# Shaping a minibinder interface against L-dopachrome isomerase

The target was L-dopachrome isomerase, an enzyme from a protostome animal, and the binder was a 73-residue miniprotein with three helices.

Target sequence: MPLFRIETNVPKSKVPDDFLKTTSKLIAKVLSKPESYCAVLIVPEQMMSFGGSTEPTGQASLMSIGQLGVAQNKVISAALFKHIEETLGIPQNRMYITFTDSPTSVVGYQGTTFHEIFG

Starting binder sequence: SNPFKERDLPPAAQRVQAEAVRRLFAQVARGDGNAAGLTRFFRRLKRLIRREMPELNSREVADLAHVILAAIV

A model of the two together, with the target as the first chain:
């Protein structure tokens, strides 16, 4: 279950109207997962700094059950940083993205967990 | 933990994974990607693994099925 969240000081007016759509498709592609399992959240207009500067910045996280290994994360990181820079104008050296490979026991879905679903 | 999680999968497991990806994407496209549908898919995936890799014991079949299904959901 991919969950992508980004918080940024970029104004809402500068977030492309299709950001949720294009980001959802990218997440599904880079993780090779059905888009219907992907969730995307952007939180614009936040009070943030990076390196002591309030120039455009962001904090992002990608949580997934699997598909977040050492080699995979290098490829995913490159794709996400490029996408975020192209869509939000955030320079790649002014944000972090954290990757969390979650066990099935800590992800709930439809009143249960993926641990129970996978039996 | 799960020995399949820490390395490249053997060729037979890679073939099973490719087939599992195709099957789950089709099942989700038909609207059958909810919790009940995934439980049925996990059971069917274990049967596929047993068929394609009969040398695996039940623990190994379950471990491989977990790795494969986790990669797709």
């Amino acid at each position: 279950m991919p969950l992508f969240r980004i918080e940024t000081n970029v104004p809402k007016s500068k977030v492309p109207d299709d950001f949720l759509k294009t980001t959802s498709k990218l997440i599904a592609k880079v993780l090779s997962k059905p888009e219907s399992y992907c969730a995307v959240l952007i939180v614009p207009e936040q009070m943030m700094s990076f390196g002591g500067s309030t120039e455009p910045t962001g904090q992002a996280s990608l949580m997934s059950i699997g598909q977040l290994g050492v080699a995979q994360n290098k490829v995913i990181s490159a794709a996400l940083f490029k996408h975020i820079e192209e869509t939000l104008g955030i320079p790649q050296n002014r944000m972090y993205i954290t990757f969390t490979d979650s066990p099935t026991s800590v992800v709930g879905y439809q009143g249960t967990t993926f641990h129970e679903i996978f039996g | 933990s799960n020995p399949f999680k820490e390395r490249d999968l053997p060729p037979a497991a890679q073939r099973v994974q490719a087939e599992a990806v195709r099957r789950l994407f089709a099942q989700v496209a038909r609207g059958d990607g909810n919790a009940a549908g995934l439980t049925r898919f996990f059971r069917r995936l274990k049967r596929l693994i047993r068929r394609e890799m009969p040398e695996l014991n039940s623990r190994e079949v379950a471990d491989l099925a977990h790795v494969i299904l986790a990669a797709i959901v």

The site on the target brought together its N-terminal M1, a stretch containing K33, P34 and Y37, several nearby loops, and a C-terminal helix bearing F114, I117 and F118. It thus mixed nonpolar side chains with polar groups available for hydrogen bonding.

Every structure and outcome below was computed, and none was confirmed by experiment. Each candidate was made from, and compared with, the best design up to that point, called the incumbent. All replacements were in the binder.

## 1. V28T/I72E

Binder V28, in helix 1, rested against target P34 and Y37, while binder I72, in helix 3, only grazed target K33, P34 and Y37. In the prediction, V28T/I72E seemed to diminish affinity, and the starting design remained the incumbent.

No reliable bound arrangement emerged, so new contacts could not be assigned. Either a hydroxyl in a nonpolar contact or a new charge at the rim might have been responsible.

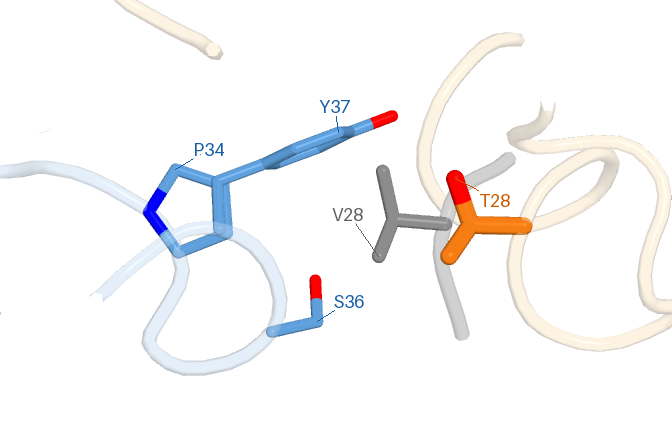
V28T is shown beside target P34, S36 and Y37, with the old side chain gray, the new one orange and the target residues blue. The close-ups each come from a single predicted structure, whose polar contacts are dashed; some don't hold up in repeat predictions, and the text doesn't count them.

## 2. L69F/A71G

In binder helix 3, L69 lay against target F118 and A71 against target Q67. Computationally, the binder carrying L69F/A71G bound comparably to the incumbent, which was retained.

The phenylalanine reached target I117 as well as F118, and the glycine backbone hydrogen-bonded to target Q67. However, binder L38 and T39 both lost contact with target I117, so gains and losses may have cancelled.

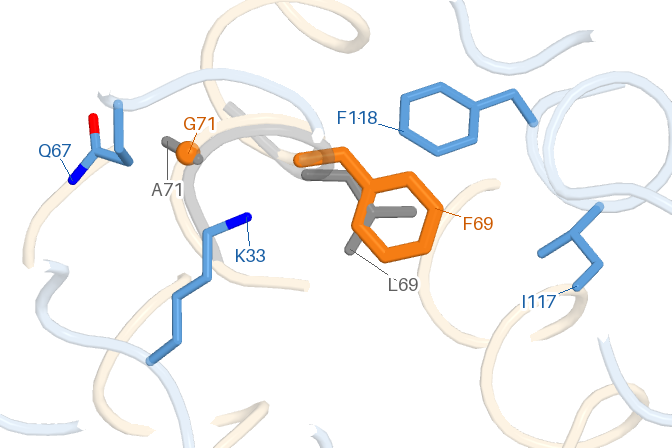
L69F and A71G are shown with target K33, Q67, I117 and F118.

## 3. N34G/A70R

Binder N34, in a loop, brushed target Y109 and Q110, and binder A70, in helix 3, made a backbone hydrogen bond to target K33. In predicted binding, the N34G/A70R variant was improved, and it became the incumbent.

The arginine kept the backbone bond, packed against target I65, formed a salt bridge with target D101 and hydrogen-bonded to the backbone of target S102. The glycine remained peripheral, and binder L24 gained contact with target P34. Arginine plausibly suited this spot because its long stem could cross a nonpolar surface and deliver a positive charge to an acid, although neither replacement was tested alone.

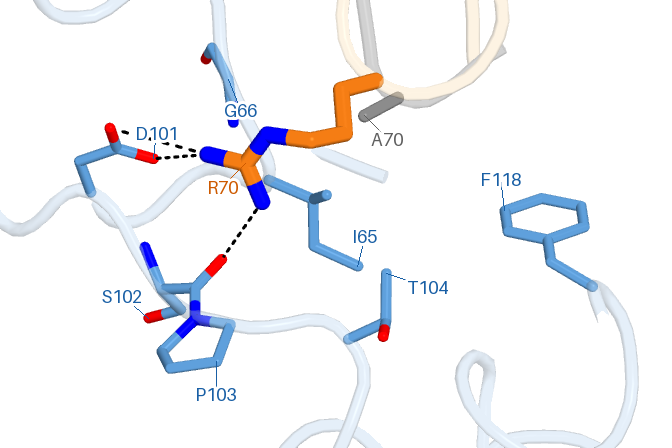
A70R is shown among target residues including I65, D101 and S102.

## 4. A35W/I72D

Binder A35, in helix 2, packed against target Q110 and I117 and bonded to that glutamine through its backbone. Binder I72 lightly touched target S32, K33 and P34. In the A35W/I72D variant, the modelled interaction with the target was weakened, and the candidate was set aside.

The tryptophan spread over target Y109, T112, E116 and I117 but gave up the bond to target Q110, while the aspartate remained marginal. Binder F25 also lost target K33, and binder V73 lost target F118. The bulky ring may have shifted the binder, though an acid at position 72, also present in candidate 1, was another possible cause.

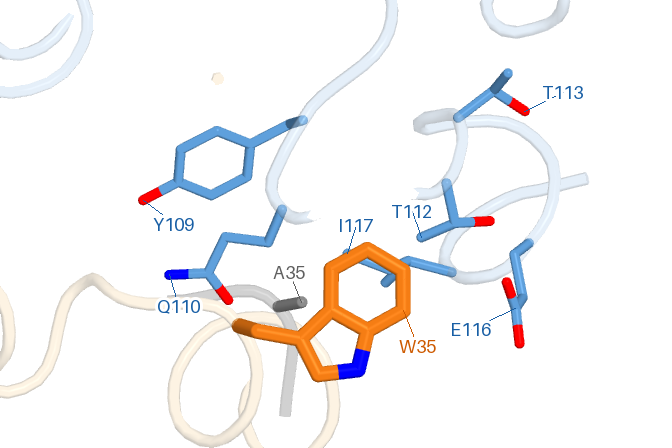
A35W is shown with target Y109, Q110, T112, T113, E116 and I117.

## 5. F25E/R70H

Binder F25, in helix 1, covered target K33 and P34, while binder R70 engaged target K33, I65, D101 and S102. With F25E/R70H, the binder was predicted to hold the target less tightly, so the incumbent stood.

The glutamate found no lasting contact, and binder V28 slipped off target P34. The histidine kept the backbone bond to target K33 and touched target I65, T104 and F118, but lacked the links to target D101 and S102. Lost nonpolar packing and the lost salt bridge could each have contributed.

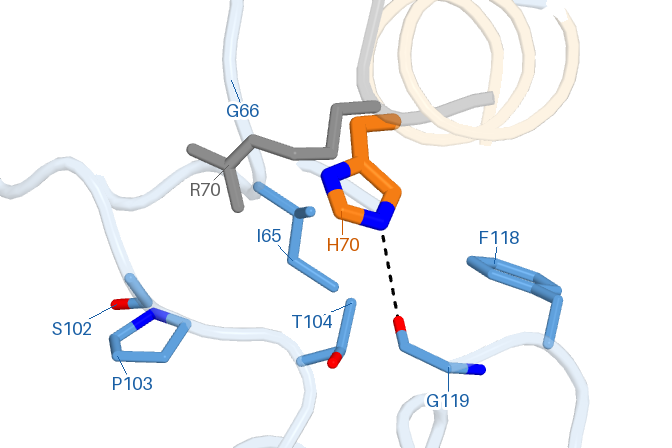
R70H is shown near target residues including I65, S102, T104 and F118.

## 6. L24K/L38M

Binder L24, in helix 1, touched target P34, and binder L38, in helix 2, sat against target Y37 and I117. L24K/L38M seemed to diminish predicted affinity sharply and was not kept.

The binder could not be placed on the target with confidence, leaving no contacts to explain the result. A charged lysine beside proline and a flexible methionine in place of a branched leucine were both plausible liabilities.

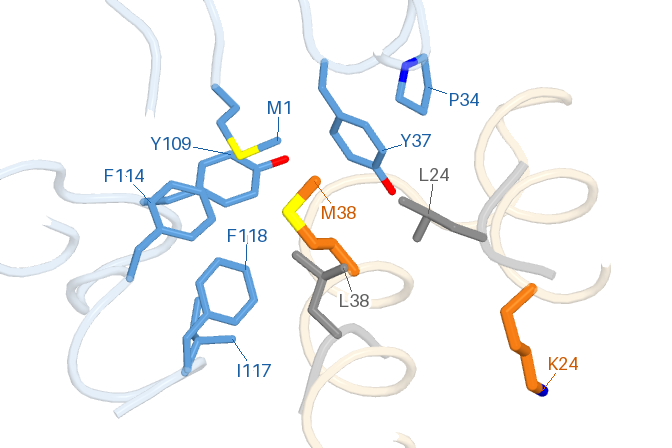
L24K and L38M are shown with target residues including P34, Y37 and I117.

## 7. D8N/G33D

Both positions lay in binder loops: D8 had no persistent partner, and G33 made a backbone hydrogen bond to target Y37. Computationally, the binder carrying D8N/G33D bound about as well as the incumbent and did not displace it.

The asparagine likewise found no partner. The aspartate residue kept the original bond, added a backbone bond to target Y109 and leaned on target Y37, but these extra contacts brought no evident benefit.

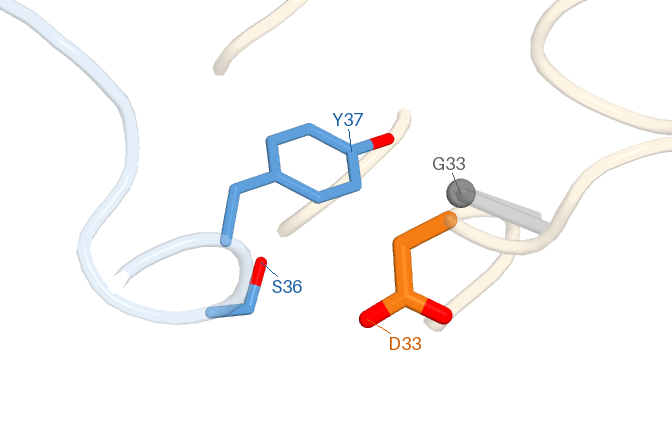
G33D is shown beside target S36 and Y37.

## 8. V21R

Binder V21, in helix 1, made no sustained contact with the target. In predicted binding, the V21R variant was greatly improved, and it became the incumbent, carrying N34G/A70R with it.

The arginine packed against target S32 and hydrogen-bonded to its backbone. Because this replacement was made alone, the gain belonged to it. The likely reason was reach: a long side chain tipped with hydrogen-bond donors could engage a loop that valine was too short to meet.

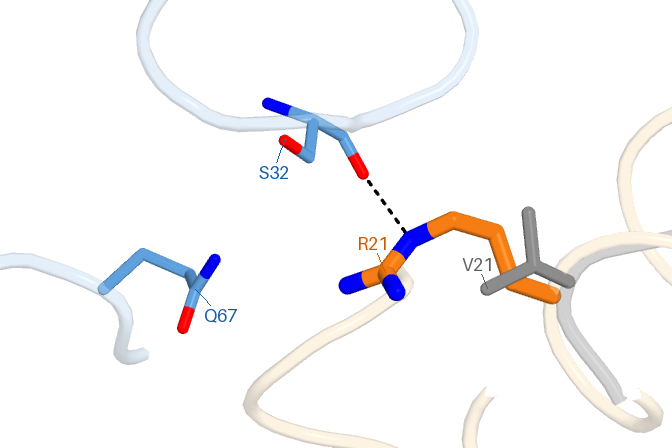
V21R is shown with target S32 and Q67.

## 9. L38R

Binder L38 still lay against target Y37 and I117. In the L38R variant, the computed interaction with the target was severely weakened, and the incumbent stayed.

The arginine lay among target Y37, F114 and F118, and the backbone bond from binder G33 to target Y37 disappeared. New contacts elsewhere did not compensate. A charge in this aromatic patch probably paid a heavy price for leaving water without finding an acidic partner.

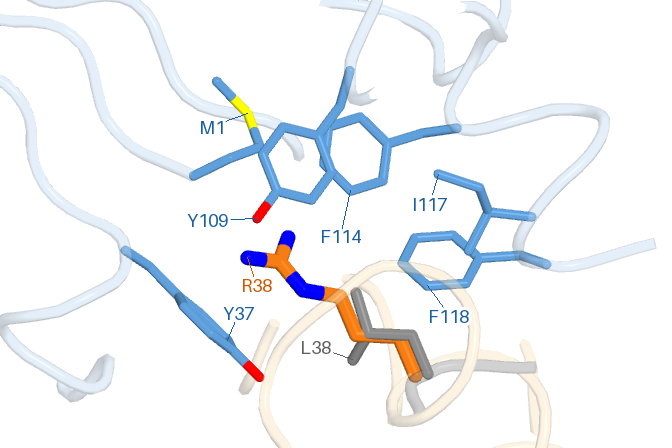
L38R is shown among target M1, Y37, Y109, F114, I117 and F118.

## 10. G33Y

Binder G33 met target Y37 solely through a backbone hydrogen bond. With G33Y, the modelled binder appeared to hold the target about as tightly as before, and glycine was retained.

The tyrosine rested on target S36 and Y37, and its backbone bonded to target Y37 and Y109. The loop evidently had room for a large ring, but its useful contribution seemed to come from the main chain.

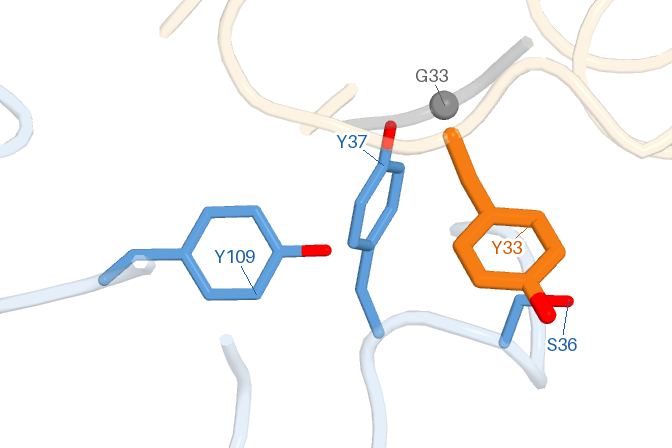
G33Y is shown next to target S36, Y37 and Y109.

## 11. L24Y/F42W

Binder L24 contacted target P34, and binder F42, in helix 2, lay over target F118 and G119. L24Y/F42W seemed to cause a large fall in computed affinity and was discarded.

The tyrosine still touched target P34, while the tryptophan packed against target F118 and bonded to its backbone. Binder L38 gained contacts, but binder G33 and V73 both lost their hold on target Y37. One or both larger rings may have changed how the binder sat around that residue.

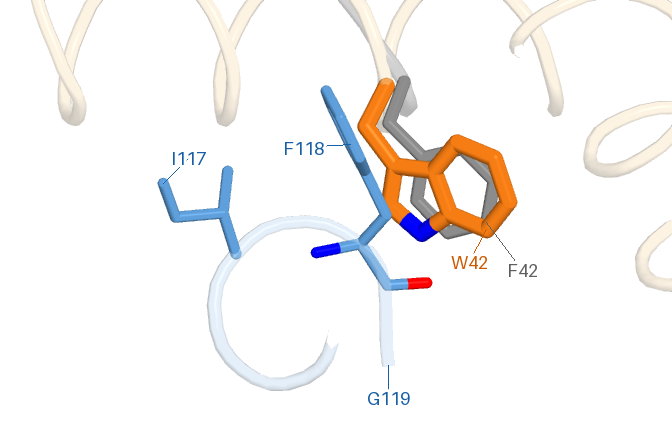
F42W is shown with target I117, F118 and G119.

## 12. V73I

The binder's last residue, V73, shared a backbone-to-backbone hydrogen bond with target M1 and packed against target Y37 and F118. Computationally, the binder carrying V73I bound comparably to the incumbent, so valine stayed.

The isoleucine kept that bond, made another from its backbone to target K33, and touched target M1, I65, F114 and F118. The two branched, nonpolar side chains apparently served this hydrophobic patch about equally well.

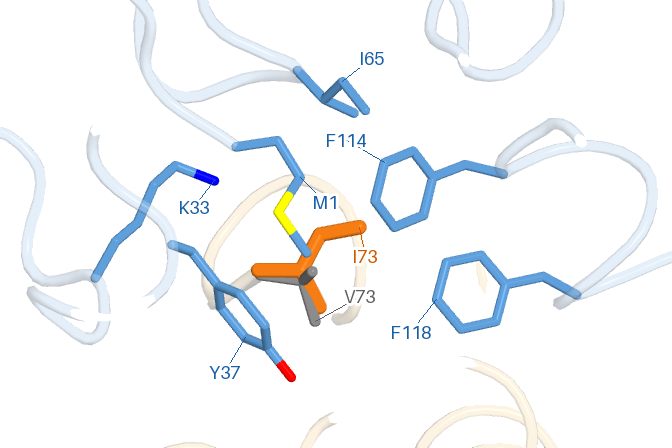
V73I is shown among target M1, K33, Y37, I65, F114 and F118.

## 13. L24Y/F42N

This candidate again replaced binder L24, next to target P34, and binder F42, next to target F118 and G119. In predicted binding, the L24Y/F42N variant was heavily impaired, and the incumbent held.

The asparagine bonded to the backbone of target F118. The tyrosine touched target P34 and Y37 and hydrogen-bonded to the latter, while binder V28, G33 and L38 all lost contact with it. Both candidates containing L24Y had thus disturbed contacts around target Y37, which cast suspicion on the shared replacement without isolating it.

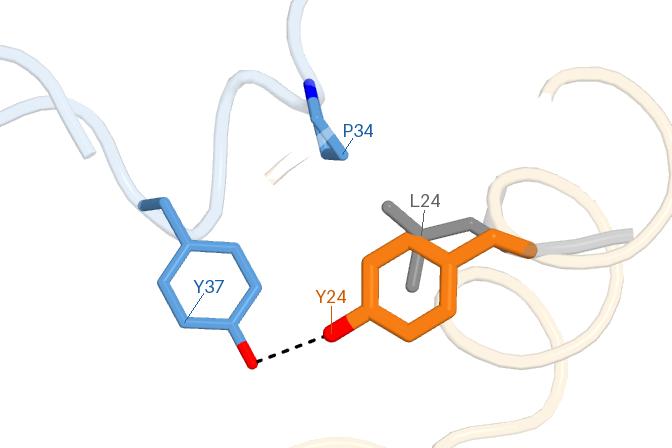
L24Y is shown beside target P34 and Y37.

## 14. V73Q

Binder V73 combined its main-chain bond to target M1 with packing against target Y37 and F118. In the V73Q variant, the predicted interaction was weakened, and the replacement was dropped.

The glutamine preserved the bond and still touched target F118, but no longer met target Y37. Isoleucine had also left that tyrosine without penalty, so the likelier cause was a polar amide that supplied no alternative hydrophobic packing.

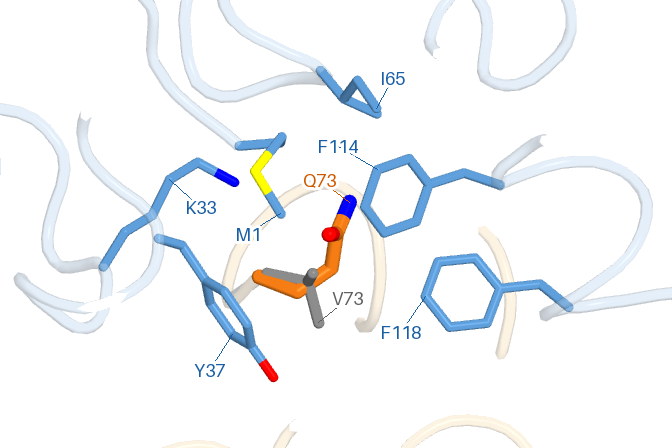
V73Q is shown with target M1, K33, Y37, I65, F114 and F118.

## 15. R7N/F42T

Binder R7, in the N-terminal loop, skimmed target A71, while binder F42 covered target F118 and G119. With R7N/F42T, the binder was predicted to hold the target more tightly, and this candidate became the incumbent.

The asparagine hydrogen-bonded to target Q72, and the threonine maintained contact with target F118. Binder T39 regained a bond to the backbone of target I117, although binder E6 came close to the similarly charged target D101. The new loop bond, a closer fit of helix 2, or both might have explained the gain.

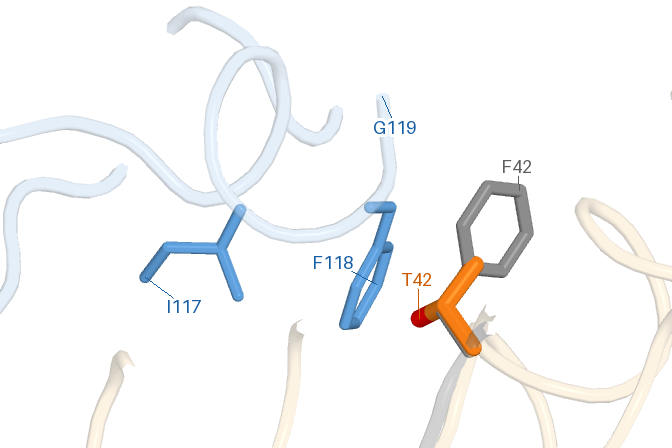
F42T is shown beside target I117, F118 and G119.

## 16. F25R/R70M

Binder F25 lay across target S32, K33 and P34. Binder R70 packed against target I65 and G66 and made polar links to target K33, D101 and S102. F25R/R70M seemed to diminish modelled affinity and was not carried forward.

The arginine at position 25 scarcely met the target. The methionine preserved the packing and the backbone bond at position 70, but lost the links to target D101 and S102. As in candidate 5, the aromatic ring and the salt bridge were removed together, so either loss could have mattered.

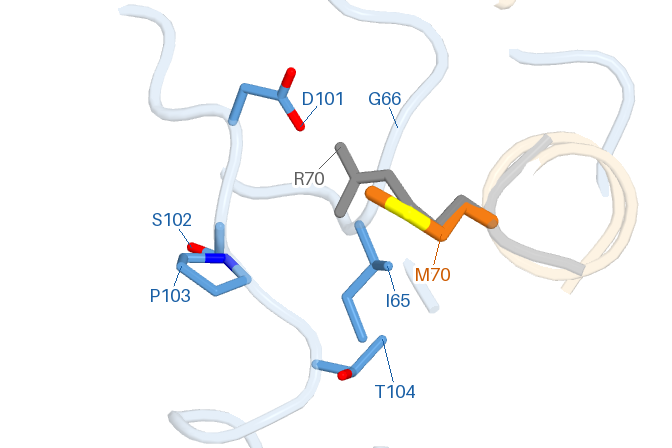
R70M is shown with target I65, G66, D101, S102, P103 and T104.

## 17. G33S

Binder G33 still offered its backbone hydrogen bond to target Y37. Computationally, the binder carrying G33S bound on a par with the incumbent, which was kept.

The serine retained the bond and added packing against the same tyrosine. Together with the aspartate and tyrosine variants, this suggested that side-chain identity mattered little here.

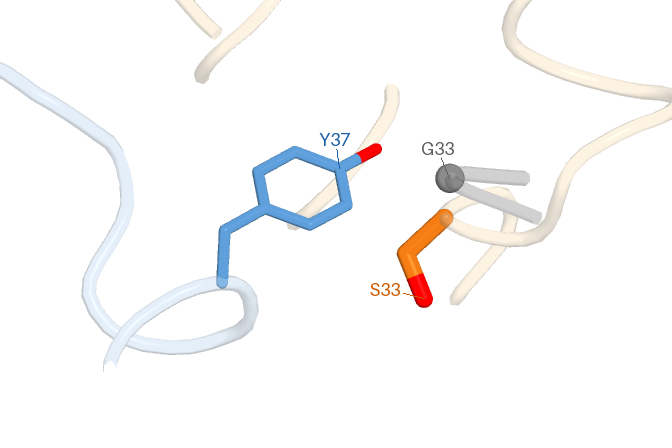
G33S is shown next to target Y37.

## The resulting design

The best design overall was candidate 15, which carried R7N/V21R/N34G/F42T/A70R. Its predicted binding was far better than that of the starting design, and its interface was modelled with confidence.

Final binder sequence: SNPFKENDLPPAAQRVQAEARRRLFAQVARGDGGAAGLTRFTRRLKRLIRREMPELNSREVADLAHVILRAIV

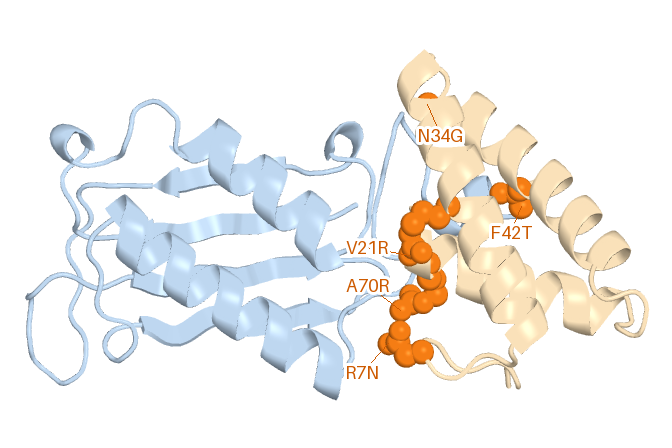
The whole final complex is shown with the target pale blue, the binder pale orange and the side chains that differ from the start as orange spheres.

## What this target wanted from a binder

The predictions favored a nonpolar center built from moderately sized side chains. Binder L24, F25 and V28 covered target P34 and its neighbors, while binder A35, L38, L69 and V73 met the surface formed by target Y37, I117 and F118. Single replacements supported leucine over arginine at binder position 38, and valine or isoleucine over glutamine at position 73.

Around that center, they favored polar side chains able to reach a specific partner. The clearest case was binder R21 with the backbone of target S32. Binder R70 with target D101 and S102, and binder N7 with target Q72, were supported only by paired replacements. Binder position 42 did not require an aromatic ring, and position 33 accepted varied side chains while keeping its backbone bond to target Y37.

The predictions disfavored charged or polar groups at binder positions 38 and 73. Less certainly, they argued against lysine or tyrosine at 24, tryptophan at 35, acids at 72, and giving up binder F25 or R70. Added contacts alone were a poor guide: the favored designs extended the polar rim while preserving the arrangement around target Y37.